Side-chain swaps in a minibinder against a Bacillaceae intracellular proteinase inhibitor

The target was an intracellular proteinase inhibitor from Bacillaceae: MKDNGKKLRKVNGSVNPNHRQELKTSLIKKEDPNEITFIYEVQNIGNEDIFLQFPSAKIYDYELFTNKGKLVYRYSDGKMFAQVIKNVMLPARKSLHFTTETLPPLDKGQYSIIMWIAARGMDSHKEKLNFTID

The starting minibinder was: MIFEYFYDEELTEEELIEKMKKEEGYELVEAEVQEDEDDGEYSVAFAIYKINDNSYYLAAFEFKKKED

Predicted complex (target, then binder):
Amino acid sequence: MKDNGKKLRKVNGSVNPNHRQELKTSLIKKEDPNEITFIYEVQNIGNEDIFLQFPSAKIYDYELFTNKGKLVYRYSDGKMFAQVIKNVMLPARKSLHFTTETLPPLDKGQYSIIMWIAARGMDSHKEKLNFTID
Amino acid sequence: MIFEYFYDEELTEEELIEKMKKEEGYELVEAEVQEDEDDGEYSVAFAIYKINDNSYYLAAFEFKKKED
């Protein structure tokens, strides 16, 4: 099947951490009958394009805690990420979504997730959500 | 993530892009392949998919690049 002419392109622009104030982040749970995933959204609520820089192939990370605060899973544990740099331009008023894989098997109970993207300057944009495994 | 799925399979960029088009139910609108600067056997493909006019998502796929 022939590729319909989509071309690879690089995103141009400057990385500016001072524009993080114009980023609105959120985290939602997506639950299908057989799986639970989470979607992290970052929206550029400003009027200028914002440049996100990922210093490796690690795009996101997340941690799962029991309701008593015990860490039971971290996405990045035991993984190796390629040493590449990816620059993504987020145009004004547009959003990027980052979706987890299906969570590991968990016992029934109450949990929380903390999720963030690994772009530079996103330390203040970690999102937390509580959820239940029935 | 599909990183472990592609580690032992050598792919050209064209073959990888075709797999990426099939991996998601969304339109692939951008793909960029970069080589791992510390391990030249592997490359990473970054994909941007269109969800709707205002929303996109970014994925990364690590693979072993087949020489042409």

All structures and binding effects described here were predicted by computation, and none was measured.

The first trial introduced E32L/D36K/F46M into the binder, and predicted affinity fell. Originally, Glu32 formed a salt bridge with target Lys86, Asp36 hydrogen-bonded to the backbone of target Gln83, and Phe46 lay against target Ala57, Ile59, Val84 and Lys86. The variant could not be placed reliably, and the starting design remained the current lead.

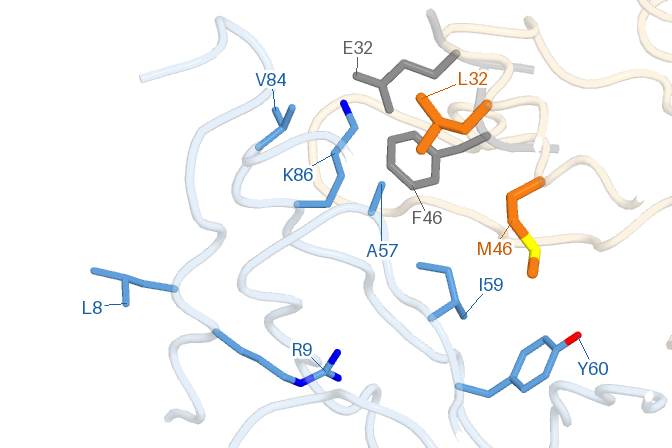
Binder swaps F46M/E32L near target Ile59, Val84 and Lys86, with old side chains gray, new ones orange and target residues blue. These views use one predicted model apiece and draw its polar contacts as dashes; the text follows the consensus of the predictions, so the two can differ.

In trial 2, Q34M/D36Q/E37Q/I51N was predicted to be damaging. Binder Gln34, Asp36 and Glu37 had hydrogen-bonded to the target backbone at Ile85 or Gln83, while Ile51 touched target His97. Methionine cannot replace glutamine's hydrogen bonding, but without a dependable model the cause stayed open.

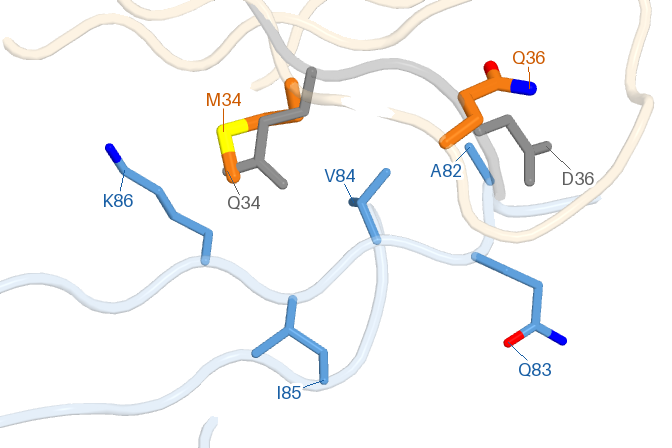
Q34M/D36Q beside target Gln83, Val84 and Ile85.

Trial 3 tested F46Q alone, which lowered predicted affinity. No clear binding mode emerged. A polar amide on the binder's second strand probably made a poor substitute for the ring covering target Ala57, Ile59 and Val84.

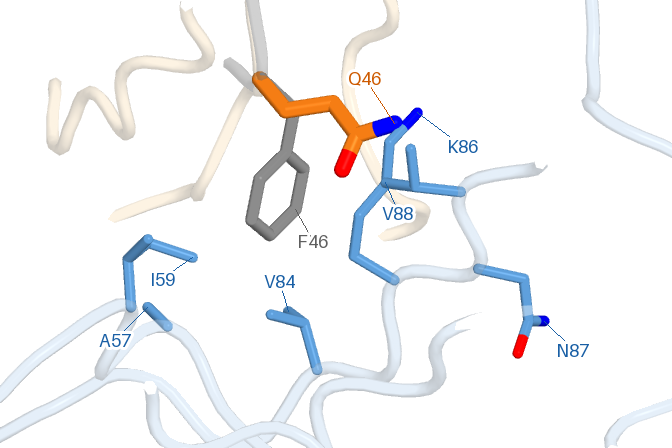
F46Q overlaid on the earlier pose, near target Ala57, Ile59 and Val84.

With E27D/F46Y/I48F/Y56I in trial 4, predicted affinity fell. Besides altering binder Phe46, these swaps enlarged Ile48, which grazed target Val88, and replaced Tyr56, whose backbone paired with target Ser95 and His97. Binder Glu27 had no stable partner. The variant's placement was too uncertain to suggest a cause.

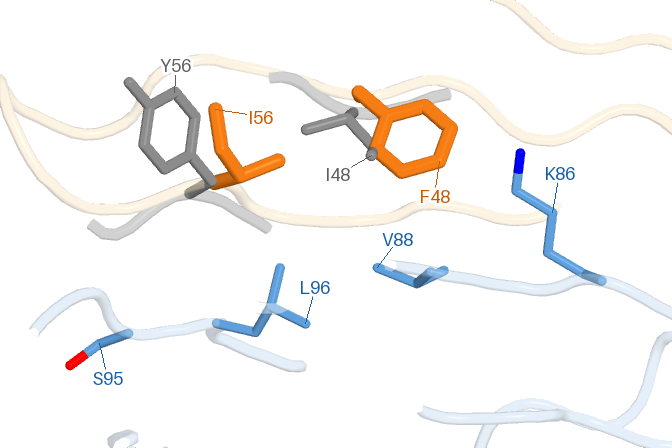
Y56I/I48F overlaid on the earlier pose, near target Val88 and Ser95.

E30D, in trial 5, was predicted to be tolerated but brought no gain and was not kept. The shorter acid lost its salt bridge to target Lys86, and binder Phe46 lost touch with target Ala57. The bridge seemed dispensable, perhaps because binder Glu32 engaged the same lysine.

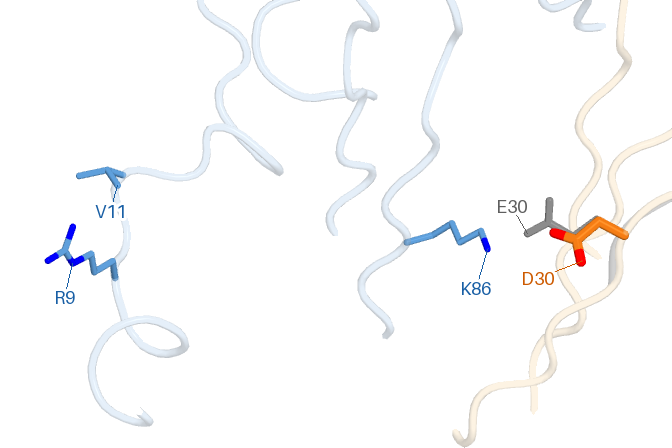
E30D near target Arg9, Val11 and Lys86.

Trial 6 combined E18Q/D36Y/S55Y, and predicted affinity declined. In the binder, helical Glu18 had no lasting contact, Ser55 brushed target Ser95 and His97, and loop residue Asp36 engaged target Ala82 and Gln83. Tyrosine may have been too bulky in that loop, although no reliable complex was available to show it.

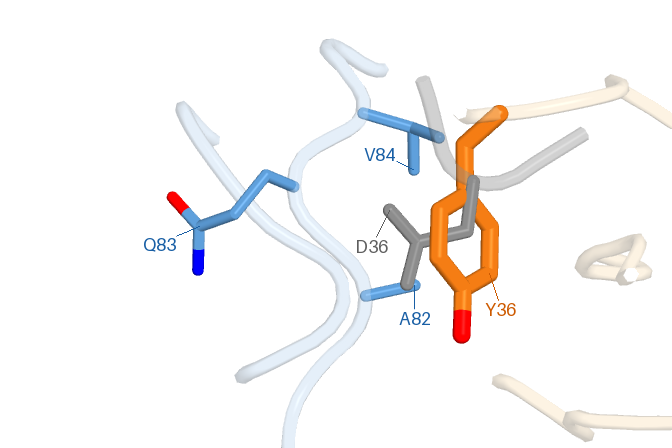
D36Y beside target Ala82, Gln83 and Val84.

The swaps E32I/E35L/D38L of trial 7 were predicted to be damaging. They put hydrophobic groups in place of the acid paired with target Lys86 and the loop acids near target Gln83. Lost charge attraction was a plausible contributor, but the new contacts were unresolved.

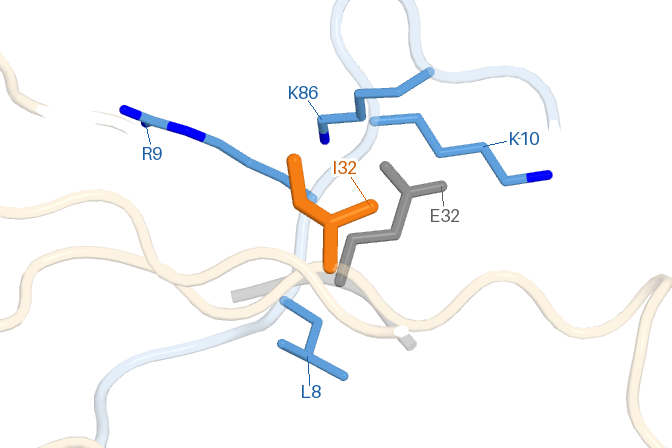
E32I overlaid on the earlier pose, near target Arg9 and Lys86.

Trial 8 made the single swap Y57N, and predicted affinity rose sharply. On the binder's third strand, Tyr57 had rested against target His97, whereas Asn57 hydrogen-bonded to that residue's backbone. The small amide may have secured the pairing of binder and target strands, outweighing the contacts lost between binder Val44 and target Ala57 and between binder Leu58 and target Phe98. This variant became the current lead.

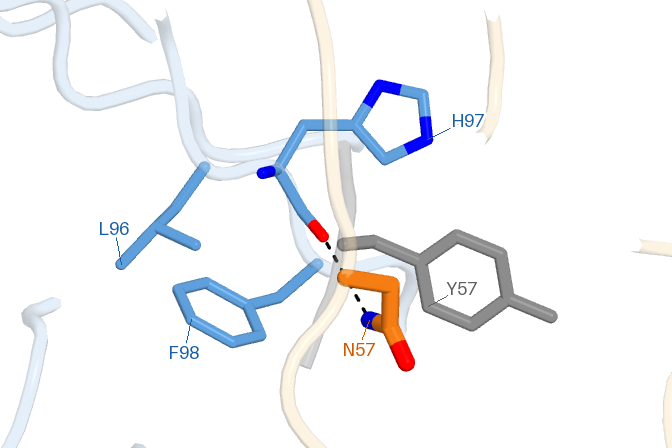
Y57N beside target Leu96, His97 and Phe98.

In trial 9, E4Q/F46M/I51K/D53R was predicted to be severely damaging. It removed the binder's Phe46 ring and placed positive charges where Ile51 had met target His97 and the Asp53 backbone had bonded to target Lys94. Repulsion from that lysine was possible, but no trustworthy arrangement emerged.

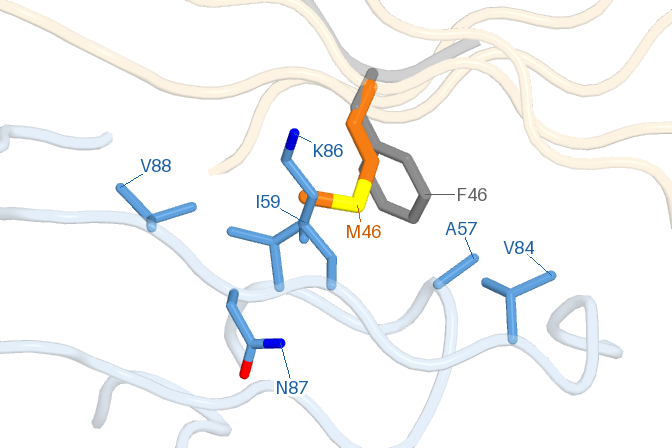
F46M overlaid on the earlier pose, near target Ile59, Val84 and Lys86.

Q34D, in trial 10, reduced predicted affinity. On the binder's first strand, aspartate still touched target Val84 but lost the hydrogen bond to the backbone of target Ile85. Glutamine's longer reach or its ability to donate hydrogen bonds probably mattered.

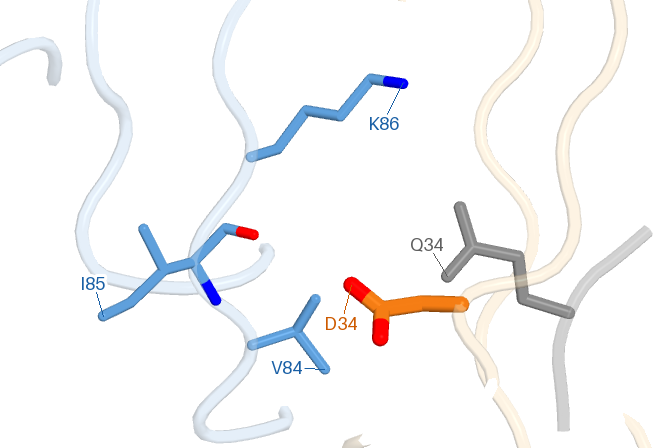
Q34D beside target Val84, Ile85 and Lys86.

Trial 11 introduced E4V/F46I/N57Q/L58V, and predicted affinity fell steeply. The swaps lengthened the amide that bonded to target His97 and shrank both binder Phe46 and Leu58, the latter previously nestled against target Phe54, Ile59 and Val88. Either change could have hurt, and the uncertain complex did not distinguish them.

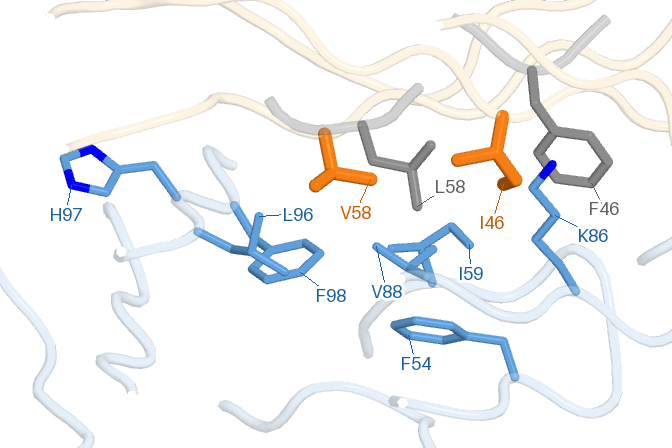
L58V/F46I near target Phe54, Ile59 and Val88.

For trial 12, D38L/F46Y/D53A/L58I was predicted to be damaging. The binder's loop swaps preserved contacts with target Gln83 and Lys94. However, Tyr46 no longer reached target Ile59, and Ile58 exchanged target Phe54 for Leu96, suggesting a poorer fit to the hydrophobic patch.

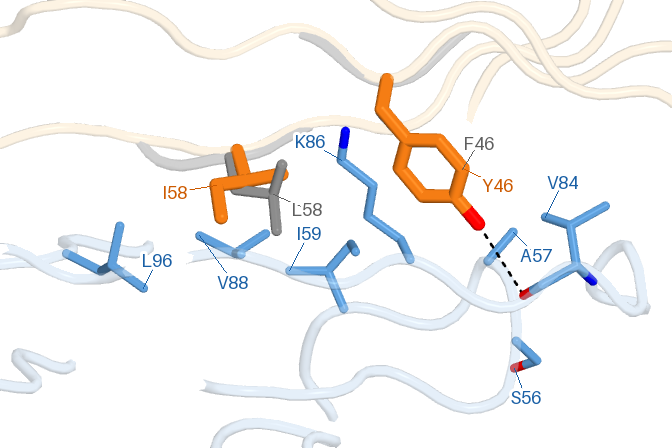
F46Y/L58I near target Ile59, Val88 and Leu96.

With E4Y/L58F/A60G/E62A in trial 13, predicted affinity fell. Binder Tyr4 gained contacts along target Thr99 to Glu101. Phe58 added target Lys86, Leu96 and Phe98 and a backbone bond to His97, but lost target Phe54. Meanwhile, binder Gly60 made no stable contact, positions 44 and 62 released target Ala82, and Asn57 lost its hydrogen bond. These losses may have outweighed the gains.

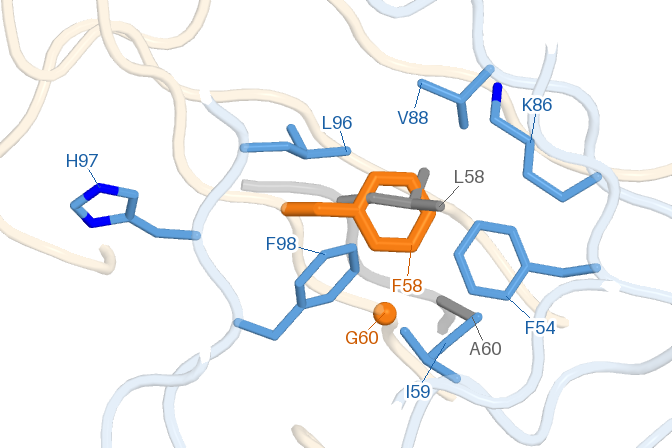
L58F/A60G near target Phe54, Ile59 and Phe98.

Trial 14 tested Y56L, which was predicted to be damaging. Backbone pairing with target Ser95 and His97 survived, but target Lys94 lost both its contact with the tyrosine and its hydrogen bond with binder Asn54. The ring may have helped hold the flexible lysine in place.

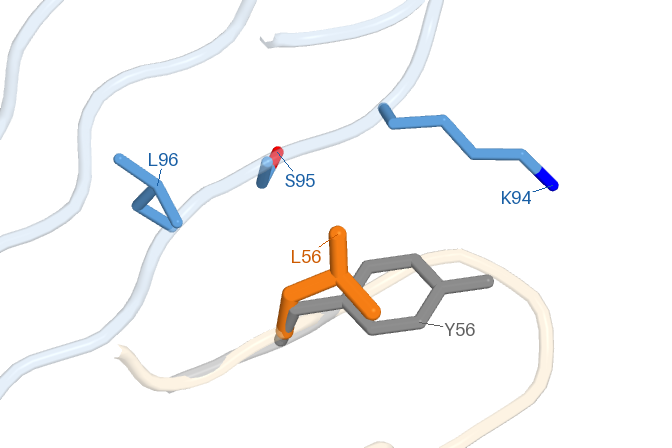
Y56L beside target Lys94, Ser95 and Leu96.

In trial 15, F3H/E37H/L58F/E62D was predicted to be advantageous and became the current lead. Binder Phe58 made the same additions as in trial 13 while retaining target Phe54. Binder Asn57 now lay against target His97 and hydrogen-bonded to target Thr99 instead, and Val44 regained target Ala57. The new histidines made little or no contact, and Asp62 let go of target Ala82. Fuller hydrophobic coverage was a plausible explanation, although no swap was isolated.

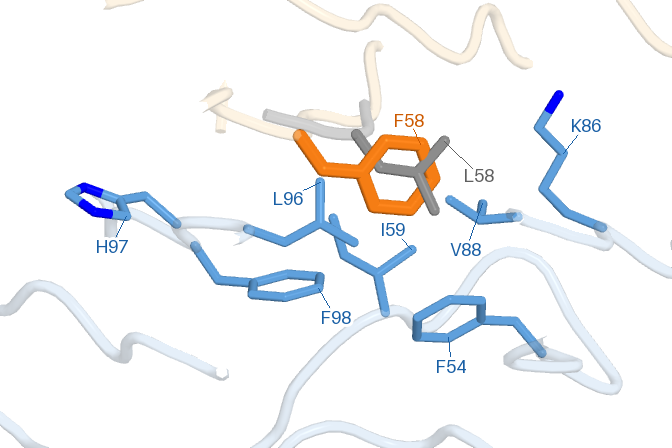
L58F among target Phe54, Ile59, Val88, Leu96 and Phe98.

Trial 16 applied M1E/H37M/D62E, and predicted affinity dropped sharply. Binder Met1 had only skimmed target Tyr60, Thr99 and Thr100, His37 had grazed target Gln83, and Asp62 had no steady partner. These sparse contacts did not explain the loss, and the variant's position was undetermined.

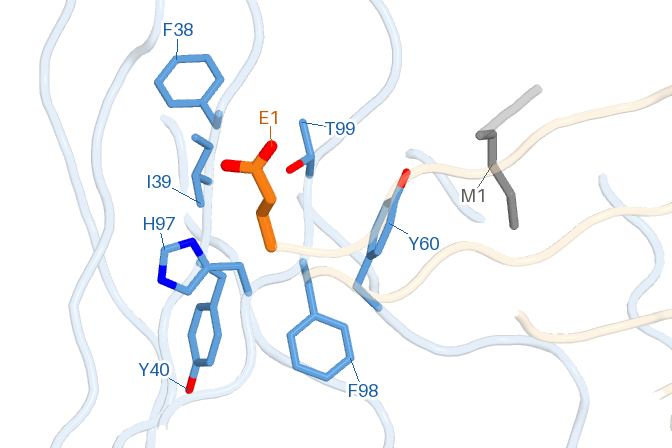
M1E overlaid on the earlier pose, near target Tyr40, Tyr60 and Thr99.

V44F, in trial 17, was predicted to be severely damaging. On the binder's second strand, valine had fitted against target Ala57, Ala82 and Val84. No credible complex was obtained with phenylalanine, whose ring was probably too large for that space.

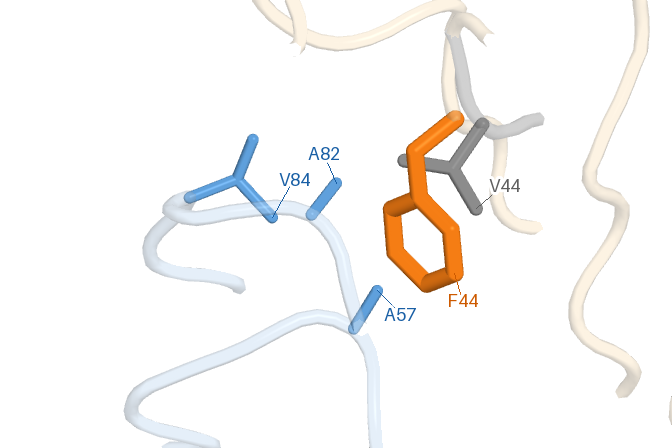
V44F overlaid on the earlier pose, near target Ala57, Ala82 and Val84.

After M1E/E32A/E35P/N54L in trial 18, predicted affinity fell steeply, and the binding mode was unclear. The binder lost the side chains that bonded to target Lys86 and Lys94, and proline may have distorted the loop near target Val84. M1E was shared with trial 16 but was never tested alone.

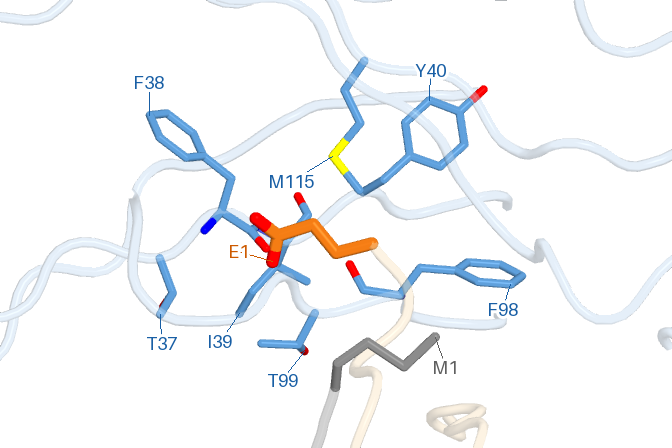
M1E overlaid on the earlier pose, near target Thr37, Tyr40 and Thr99.

Trial 19 combined E32D/H37M/D62E, and predicted affinity rose. Binder Asp32 kept the salt bridge to target Lys86, while Met37 lay against target Gln83 and Val84 and paired with the Gln83 backbone. Restored Glu62 touched target Ala57 and bonded to the backbone of target Ala82, and binder Tyr5 gained a hydrogen bond to the backbone of target Thr99. Because H37M/D62E also appeared in trial 16, the opposite outcomes pointed to harm from M1E, help from E32D, or both.

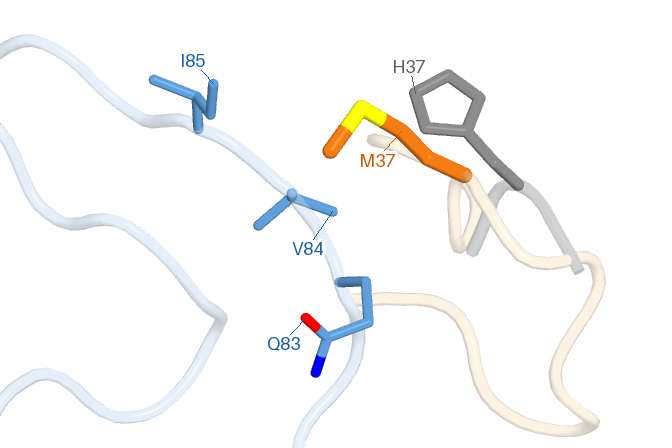
H37M beside target Gln83, Val84 and Ile85.

The trial 19 variant was the best overall, with a confidently modelled interface and predicted affinity far above the start. It carried F3H/E32D/E37M/Y57N/L58F: MIHEYFYDEELTEEELIEKMKKEEGYELVEADVQEDMDDGEYSVAFAIYKINDNSYNFAAFEFKKKED

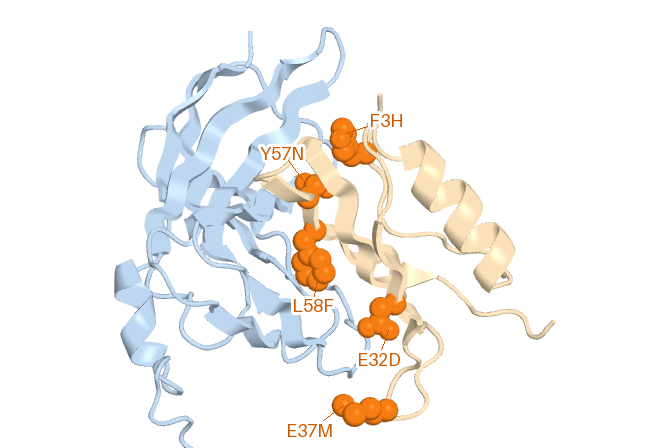
The final complex, with the target pale blue, the binder pale orange and side chains that differ from the start as orange spheres.

Overall, the predictions favored a binder that paired its third strand with target Ser95 and His97 and covered the hydrophobic patch around target Ile59. The preferred binder residues were a compact valine at 44, phenylalanine at 46, and leucine or phenylalanine at 58 in contact with target Phe54. Along the paired strand, they favored tyrosine at 56 and a small, hydrogen-bonding asparagine at 57. Facing target Ala82 to Lys86, they favored binder Gln34 and, on evidence from combined swaps only, an acid at 32, Asp36, Met37 and Glu62. They argued against a bulky ring at binder position 44, a polar amide at 46, aspartate at 34, leucine at 56 and, less certainly, glutamate at 1.